# Reshaping a minibinder along a strand of acyl-CoA thioesterase

The starting design is a 92-residue minibinder that lays its first strand alongside a strand of its target, an acyl-CoA thioesterase from Actinomycetes. All structures here are predictions, and every binding outcome is inferred from them rather than measured.

Target sequence: MTSQVSQPTQRAEKLTFPVPIRWSDQDANGHVNNARILTLVEEGRIQAGYRWWGANPDESSPRVVRAMSVDYRNAVHYGPETTIDVWISRIGTTSYTVSQELFQQGRSCVSAEVVIVILDRDTRQPLALPESIRETLHANLFSDQTPQN

Starting binder: QKKDDDDDDYPSGRQFVLIFYGEDGDEFELVFNLFNPDISYLHPHVDYPNLYDEIINILEDNGLDYDDEDEEIIEEFIEEMEEYAEEYRRRR

The two are predicted to dock like this:
């Protein structure tokens, strides 16, 4: 088991992306349904990945979602400006957590914690995070102890 | 006095999505949440001994927080999966 002494608290800016919502994303109750919200959350992760690792991510070790926790706080509607914040909130030995928060009109509507692992191509077991990936994760680590501005 | 979204009947709540990677590239998804009683089931031919412990281990090993209410949802999910597995075996 690799030591965790290399996980310092750092100040990093969260990435923020616009979320294009279509009128048809709403259900009969006038809310964007939860399945659609998950696809919007996924798109935010993909855009962040391009910012973190560029258009050519290391494909030798596939990255997959292991687990996800989603907190639905407020309904999302078509019309208001909508954004999603994406950052790294936790770095483990074989996994890392991507945290995301979707805002509409300045109100937090959805938060998600998405655990990503890197799998061995042959055994399908989690691998220790490669050093190059760890360097990028640490550069984008944002702790829960956010300074008050 | 009117409040904006405080009177919305949108049920707030938490959802967990757990993804299991089985042998030979099989994968399946567990979905459960407080505000929707419909739950995604595991594939019925998968043996689930100690499913509760597996779910808890995945949450803890990956740093996902859960509380007593989440545990109740997990227990309800396991009861439904056991019922679903019995029905699936009857169809074979």
């Amino acid at each position: 088991m690799t030591s965790q002494v290399s996980q310092p608290t750092q100040r990093a800016e969260k990435l923020t992306f616009p979320v294009p919502i279509r009128w048809s994303d709403q259900d009969a109750n006038g809310h964007v349904n939860n399945a659609r919200i998950l696809t919007l959350v996924e798109e935010g992760r993909i855009q962040a990945g391009y910012r973190w690792w560029g258009a050519n991510p290391d494909e030798s070790s596939p990255r997959v979602v292991r687990a996800m926790s989603v907190d639905y706080r407020n309904a999302v509607h078509y019309g208001p400006e909508t954004t999603i914040d994406v950052w790294i909130s936790r770095i483990g030995t074989t996994s890392y957590t991507v945290s995301q928060e979707l805002f509409q009109q300045g109100r937090s509507c959805v938060s998600a914690e998405v655990v990503i692992v890197i799998l061995d191509r042959d055994t399908r077991q989690p691998l220790a995070l490669p050093e190059s990936i760890r360097e990028t994760l640490h550069a984008n680590l944002f702790s829960d102890q956010t300074p008050q501005n | 006095q009117k409040k904006d979204d405080d009177d919305d009947d949108y049920p707030s709540g938490r959802q967990f999505v757990l993804i299991f990677y089985g042998e030979d590239g099989d994968e399946f998804e567990l979905v459960f949440n407080l505000f929707n009683p419909d739950i995604s089931y595991l594939h019925p031919h998968v043996d689930y001994p100690n499913l509760y412990d597996e779910i808890i281990n995945i949450l803890e090993d990956n740093g996902l927080d859960y509380d007593d209410e989440d545990e109740e949802i997990i227990e309800e999910f396991i009861e439904e999966m056991e019922e679903y597995a019995e029905e699936y075996r009857r169809r074979r």

Binder residues Gly13, Gln15, Val17 and Ile19 form a ladder of backbone hydrogen bonds with target residues Tyr72, Val70, Met68 and Arg66, respectively. At one end, the binder's Tyr10 nestles among the target's His31, Tyr72, Asn74 and Ala75. At the other, its Tyr21 rests on target Val64. The binder's first helix and the following loop lean against target Arg66, Ala67, Arg90 and Val115.

Each candidate makes one or more swaps in the binder, always starting from the best design so far.

## Candidate 1: I19N

Ile19, in the pairing strand, lies against target Val65 and hydrogen-bonds through its backbone to target Arg66. With asparagine here, the design is predicted to bind better, and the swap is carried forward.

Asn19 keeps the bonds to Arg66 and adds one to the backbone of Val65, so the amide probably helps by satisfying an exposed backbone group. Salt bridges also appear from binder Arg14 to target Asp71 and from binder Glu27 to target Arg124.

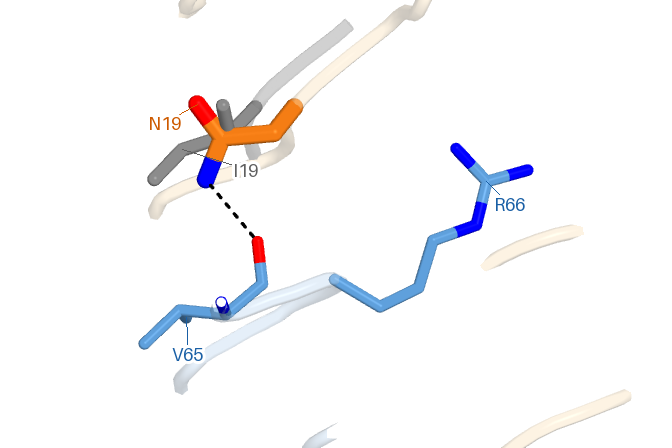
I19N beside target Val65 and Arg66, with the old side chain in gray, the new one in orange and target residues in blue. Throughout, dashed lines are the polar contacts of just the one model drawn; the text goes by what most predictions agree on, which may be fewer bonds.

## Candidate 2: L18N

Next door in the strand, Leu18 covers target Ala67. Predicted binding is far weaker with asparagine, so leucine stays.

The variant cannot be placed reliably on the target. A plausible reason is that alanine's methyl group suits a greasy neighbor and offers an amide nothing to bond with.

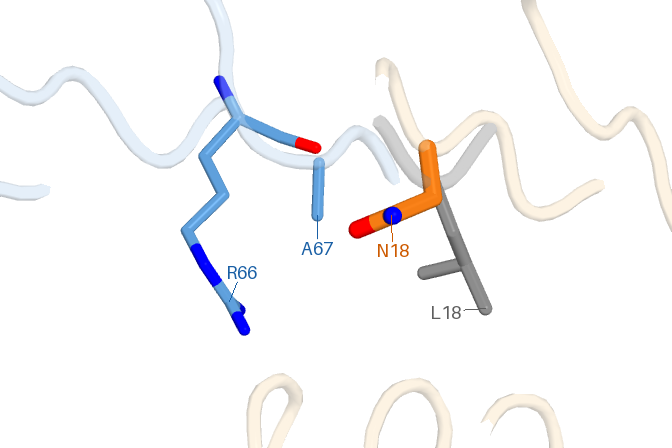
L18N with target Arg66 and Ala67.

## Candidate 3: F16K, V17T and F35R

In the first strand, Phe16 rests on target Ser69, while Val17 both pairs with and leans on target Met68. Phe35, in the second strand, touches target Tyr72. Together the swaps are expected to reduce affinity sharply, and none is kept.

No trustworthy arrangement of the complex emerges. Making these hydrophobic residues polar or charged could harm either the interface or the binder's fold, and no single swap can be blamed.

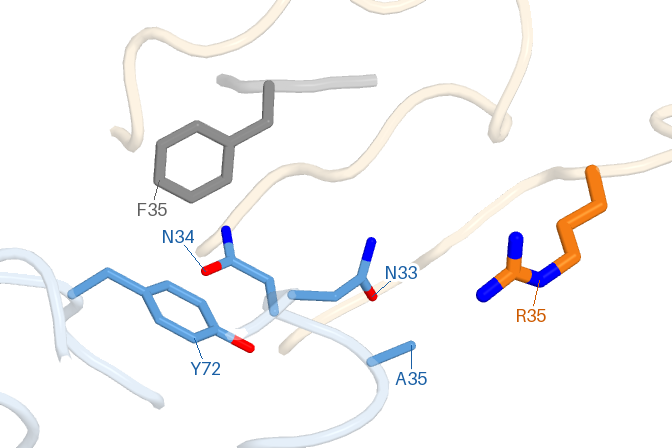
F35R laid onto the earlier design's pose, near target Asn33, Asn34, Ala35 and Tyr72.

## Candidate 4: S12D

Ser12 sits in the loop just before the pairing strand, against target Arg73. The aspartate version is inferior by the score and is set aside.

Despite the nearby arginine, Asp12 finds no lasting partner. Binder Phe35 also leaves target Tyr72, and binder Leu64 leaves target Ser69. The carboxylate may prefer water to a position where it cannot form a good salt bridge.

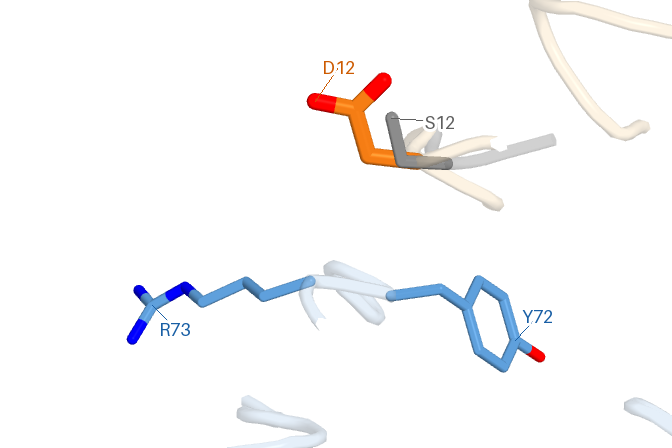
S12D next to target Tyr72 and Arg73.

## Candidate 5: S12F

The same serine, touching target Arg73, now becomes phenylalanine. Predicted binding is essentially unchanged, and the best design so far keeps Ser12.

The ring spreads across target Tyr72, Arg73 and Asn74. However, binder Tyr10 loses its hydrogen bond to target Asn34 and its contact with Tyr72, and binder Arg14 loses its salt bridge. The gains and losses seem to cancel.

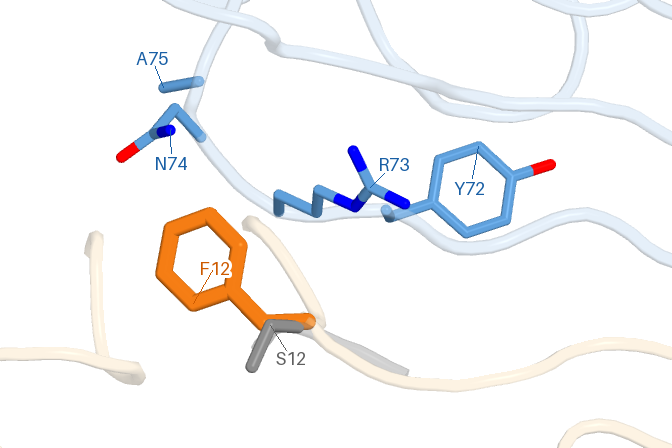
S12F with target Tyr72, Arg73, Asn74 and Ala75.

## Candidate 6: G13Q, Q15L and Y21E

These swaps span the pairing strand. Gly13 pairs with target Tyr72, while Gln15 pairs with target Val70 and hydrogen-bonds to Tyr72. Tyr21 touches target Val64, Arg66 and Leu119 and bonds to the backbone of target Val65. The candidate is predicted to bind far worse and is dropped.

Its position on the target is too uncertain to read contacts from. Disturbing both ends and the middle of the strand may undo the pairing, though the individual effects cannot be separated.

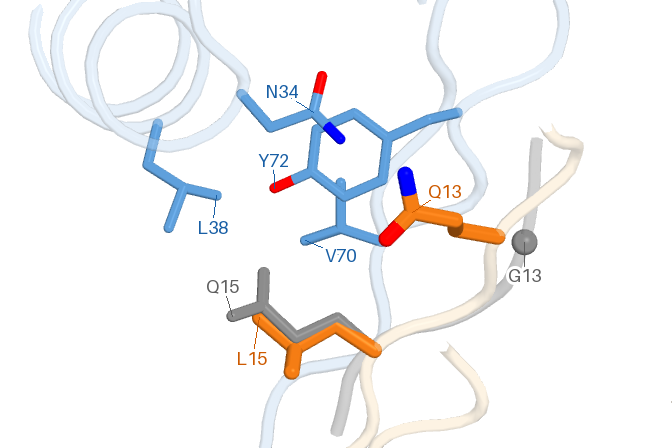
Q15L and G13Q near target Asn34, Leu38, Val70 and Tyr72.

## Candidate 7: F16V

Phe16 reaches from the pairing strand onto target Ser69. Shortening it to valine is predicted to diminish binding, so this candidate is not taken up.

Val16 only grazes target Met68 and Ser69, and the binder shifts. Its Asp70 gains a salt bridge to target Arg66 and its Phe77 meets target Ala67, but its Asn62 and Leu64 lose their packing. In this setting, the new contacts apparently do not repay those given up.

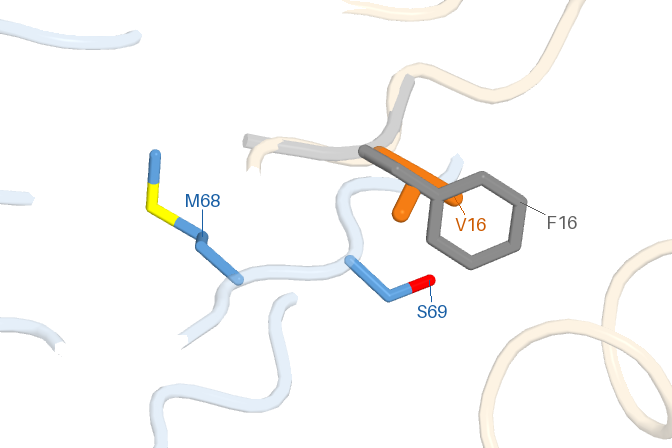
F16V beside target Met68 and Ser69.

## Candidate 8: Y10L

From its loop, Tyr10 contacts target His31, Tyr72, Asn74 and Ala75 and hydrogen-bonds to target Asn34. Leucine gives weaker predicted binding, and tyrosine is retained.

Leu10 reaches only Ala75, while binder Ser12 and Phe35 lose their hold on target Arg73 and Tyr72. The site seems to need more than hydrophobicity, favoring a broad ring with a polar tip.

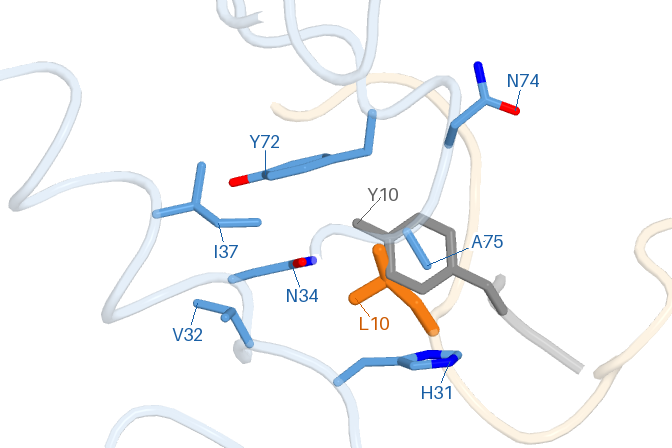
Y10L among target His31, Asn34, Tyr72, Asn74 and Ala75.

## Candidate 9: F16I, F20I and G63D

Phe16 lies on target Ser69, its strand neighbor Phe20 brushes target Arg66, and Gly63, in the loop after the first helix, just reaches target Arg90. By the score this combination is inferior, and it goes no further.

Asp63 settles against Arg90, but both isoleucines make only glancing contact, and binder Leu64 comes off Ser69. Losing the aromatic rings may be the cost, although replacing a flexible loop glycine could also contribute.

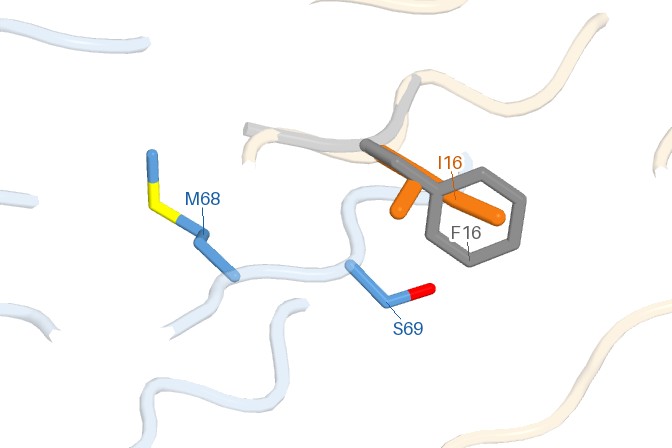
F16I with target Met68 and Ser69.

## Candidate 10: N62W

At the end of the first helix, Asn62 touches target Val115 and makes a backbone hydrogen bond to target Arg90. Tryptophan is expected to reduce affinity and is not adopted.

The indole covers target Ala67, Met68 and Val115, but the bond to Arg90 disappears. Binder Leu64 loses Ala67, and binder Arg14 loses its salt bridge. The large ring probably takes over surface that was already usefully occupied.

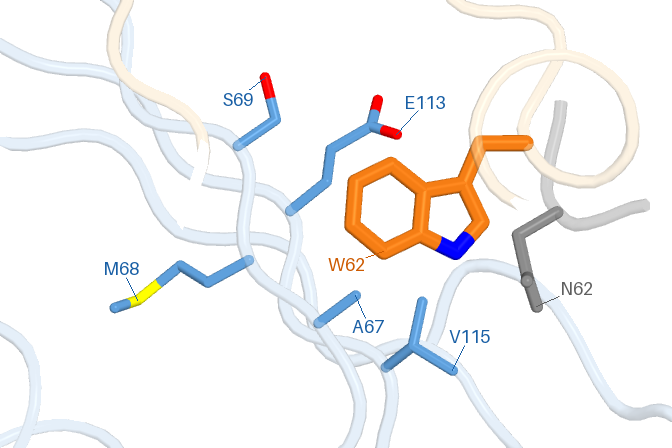
N62W near target Ala67, Met68 and Val115, with the old binder laid onto the new pose.

## Candidate 11: F35Q

Phe35 extends from the second strand to target Tyr72. Glutamine leaves predicted binding about where it was, so the best design so far stands.

Gln35 merely skims target Asn34. That the contact with Tyr72 can go so cheaply suggests this phenylalanine contributes little to the interface.

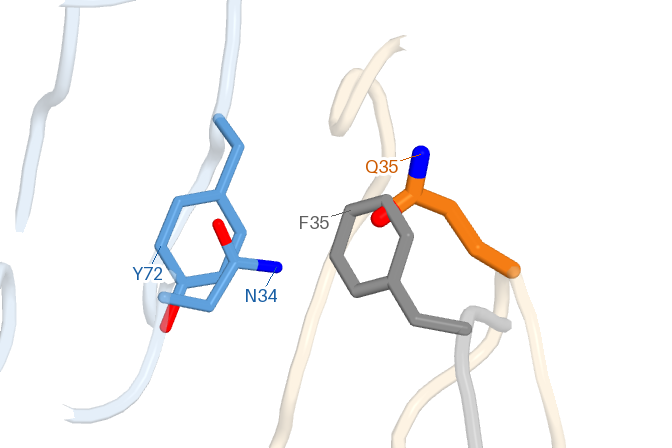
F35Q alongside target Asn34 and Tyr72.

## Candidate 12: Y10M

Methionine now replaces Tyr10, which bonds to target Asn34 and fills the space by target His31, Tyr72, Asn74 and Ala75. This design is predicted to bind worse and is discarded.

Met10 retains only His31 and Ala75, and binder Ser12, Arg14 and Phe35 all lose contacts. Like leucine, methionine lacks both ring and hydroxyl, which together may steady this whole end of the interface.

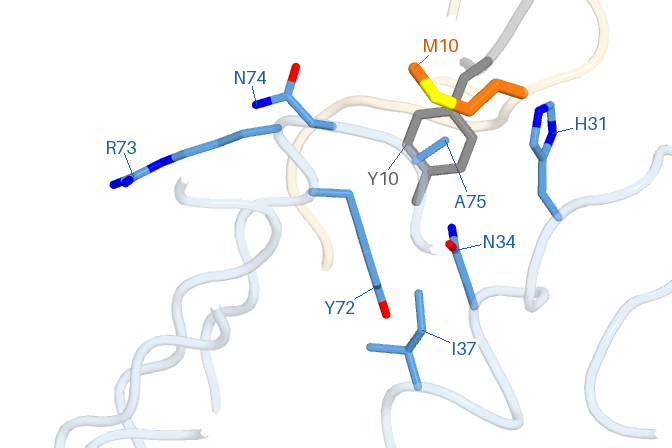
Y10M among target His31, Asn34, Tyr72, Asn74 and Ala75.

## Candidate 13: Q15L

Gln15 pairs with the backbone of target Val70, while its side chain lies against target Tyr72 and hydrogen-bonds to it. Leucine on its own is predicted to diminish binding, so glutamine remains.

Leu15 preserves the backbone pairing but trades Tyr72 for target Leu38. The new hydrophobic contact appears to be worth less than the polar interaction it replaces.

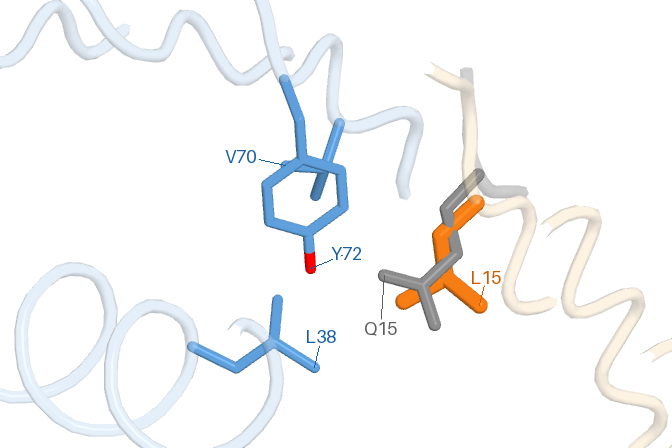
Q15L with target Leu38, Val70 and Tyr72.

## Candidate 14: D65Y

Asp65 lies in the loop between the binder's helices and has no consistent contact with the target. The swap to tyrosine is expected to enhance affinity, and it joins I19N in the best design so far.

Tyr65 has no stable partner on the target either, so the contacts do not explain the gain. Removing a charge from a very acidic loop might alter its preferred shape, but that is conjecture.

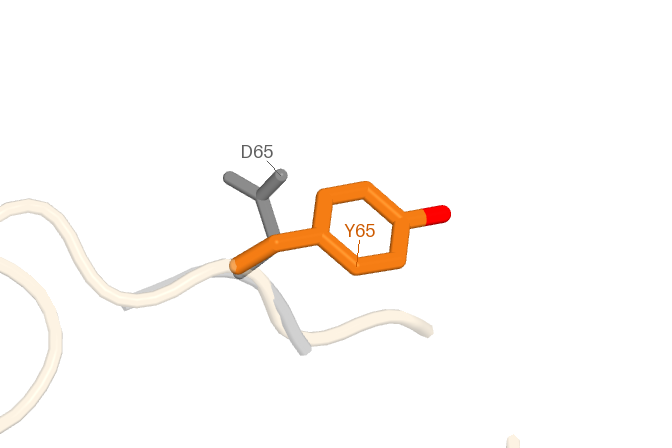
D65Y, with no target residue close enough to be drawn.

## Candidate 15: Q15Y

Gln15, paired with target Val70 and hydrogen-bonded to target Tyr72, this time becomes tyrosine. Predicted binding is weaker, and the swap is left behind.

Tyr15 keeps the pairing and presses against target Leu38, Val70 and Tyr72, while binder Asp6 and Asp7 pick up target Arg107 and His31, respectively. As with leucine, though, the hydrogen bond to Tyr72 is gone. In this pose, a slender amide seems preferable to extra packing.

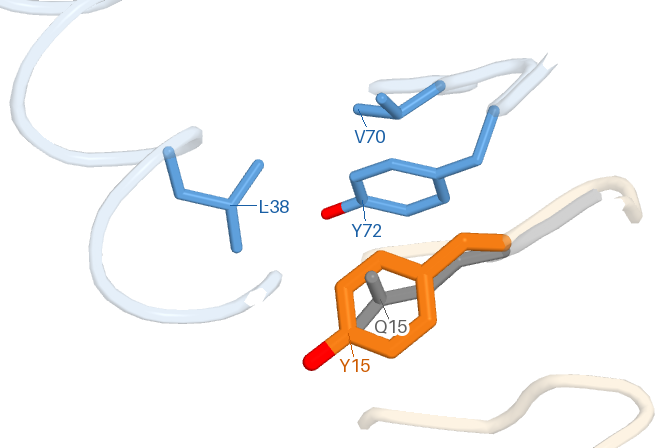
Q15Y with target Leu38, Val70 and Tyr72.

## Candidate 16: D7F, F16V and L64A

Asp7, in the acidic opening loop, has no regular target partner. Phe16 rests on target Ser69, and Leu64, between the helices, covers target Ala67 and Val115. The combination is predicted to boost binding, and all three swaps are carried forward.

Val16 sits on Ser69, neither Phe7 nor Ala64 holds onto the target, and the binder changes position. Its Arg14 gains a hydrogen bond to Ser69, its Phe20 meets target Arg66, and its Tyr21 reaches target Arg124. In exchange, binder Gln15 and Val17 lose their packing, and Asn19 gives up a hydrogen bond to Arg66.

F16V alone was unfavorable, so context seems to matter. Perhaps trimming Leu64 as well lets the binder settle into a different fit, but no one swap can take the credit.

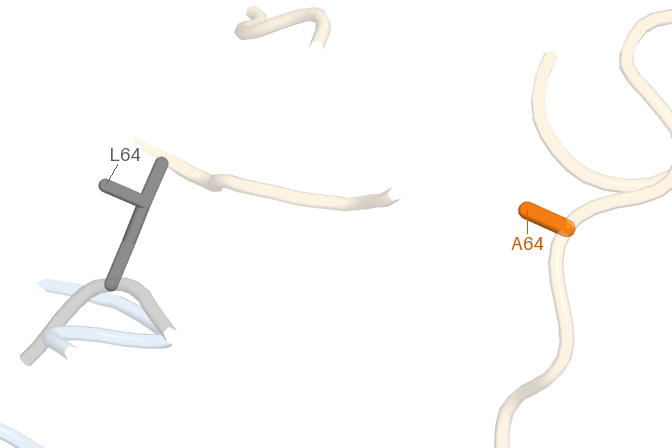
L64A, with the old binder laid onto the new pose and no target residue near enough to be drawn.

## Candidate 17: S12R, R14L and A85V

Ser12 now only brushes target Tyr72 and Arg73. Arg14, in the pairing strand, forms a salt bridge with target Asp71 and a hydrogen bond with target Ser69. Ala85, in the second helix, makes no sustained target contact. This candidate is far inferior by the score and is rejected.

No dependable binding pose is found. Leucine cannot reproduce the polar contacts of Arg14, and Arg12 would bring positive charge near target Arg73. Either could matter, as could an effect of Val85 on the binder's fold.

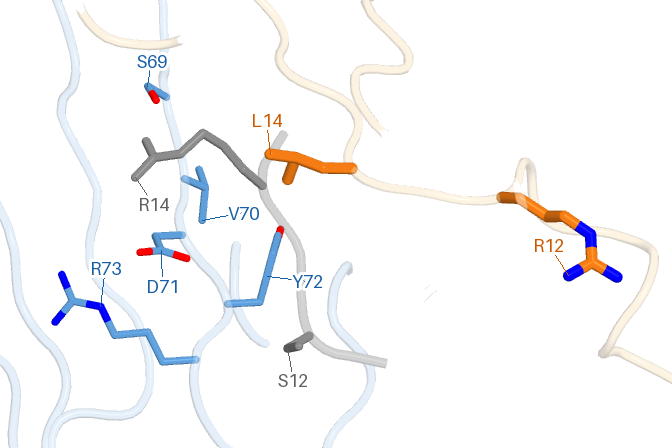
R14L and S12R laid onto the earlier design's pose, along target Ser69 to Arg73.

## Candidate 18: I73L, F77Y and E80I

All three positions belong to the second helix. Ile73 touches target Val115, and Phe77 lies across target Ala67, Met68, Ser69 and Glu113. Glu80 hydrogen-bonds to Ser69, close to the like charge of Glu113. The variant is predicted to bind worse, so the helix stays as it was.

Leu73 adds contact with Ala67, but Tyr77 loses Glu113 and Ile80 scarcely reaches Ser69. Binder Asp67 also loses its hydrogen bond to target Thr94, and binder Glu69 its links to target Arg90 and the backbone of target Ser95. These polar losses may outweigh any relief of charge repulsion, though they cannot be assigned to one swap.

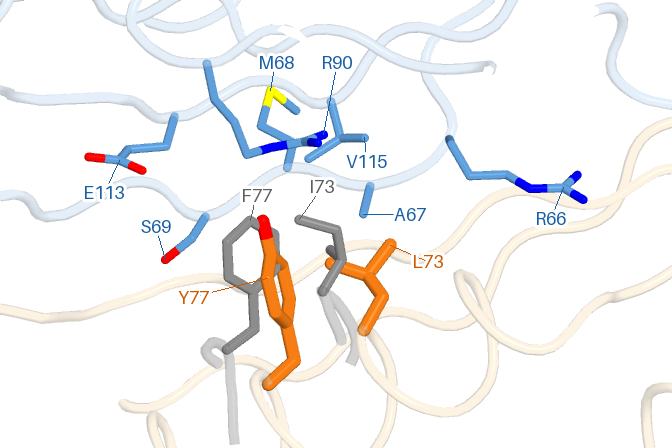
F77Y and I73L near target Ala67, Met68, Ser69, Glu113 and Val115.

## The final design

The best design overall is candidate 16, which carries D7F, F16V, I19N, L64A and D65Y. It is predicted to bind far better than the starting design, and its interface is modelled with confidence.

Final binder: QKKDDDFDDYPSGRQVVLNFYGEDGDEFELVFNLFNPDISYLHPHVDYPNLYDEIINILEDNGAYYDDEDEEIIEEFIEEMEEYAEEYRRRR

The strand pairing survives, and the second helix now lies against the target. Binder Tyr65, which had no partner when introduced, touches target Gln125 and Pro126 and makes a backbone hydrogen bond to target Arg66.

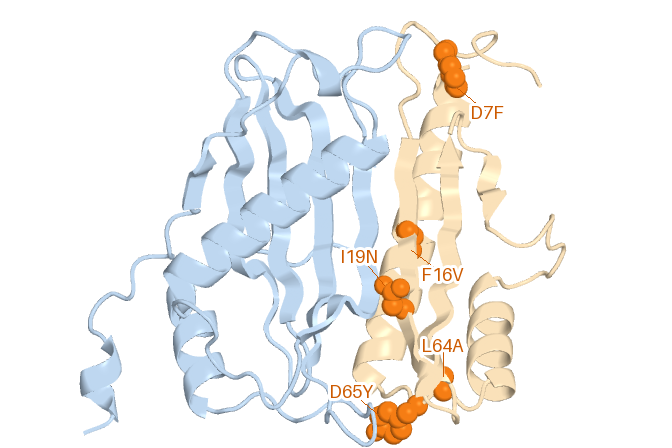
The whole final complex, with the target in pale blue, the binder in pale orange and side chains that differ from the start as orange spheres.

## What this target wants from a binder

The predictions favor a strand whose positions 13, 15, 17 and 19 pair with the target backbone from Tyr72 to Arg66. In and around that strand, they prefer tyrosine at binder position 10 for its ring and its bond to target Asn34, a hydrophobic leucine at 18 over target Ala67, and asparagine at 19 to reach the backbone of target Val65. Glutamine at 15 outperforms leucine and tyrosine, although only its backbone bond persists in the final pose.

The favored pose also matches binder Arg14 with target Asp71, binder Glu69 with target Arg90 and the Thr93 to Ser95 loop, and binder Asp70 with target Arg66. The binder's hydrophobic Ile73 and Phe77 cover target Val115 and Ala67. These roles rest on modelled contacts and grouped swaps, so they are less certain. Binder position 35 tolerates glutamine, and tyrosine beats aspartate at 65.

The predictions argue against aliphatic replacements for binder Tyr10, aspartate at 12, asparagine at 18 and tryptophan at 62. A smaller residue at 16 is favored only in company with D7F and L64A. Added bulk tends not to pay when it costs an existing hydrogen bond or salt bridge.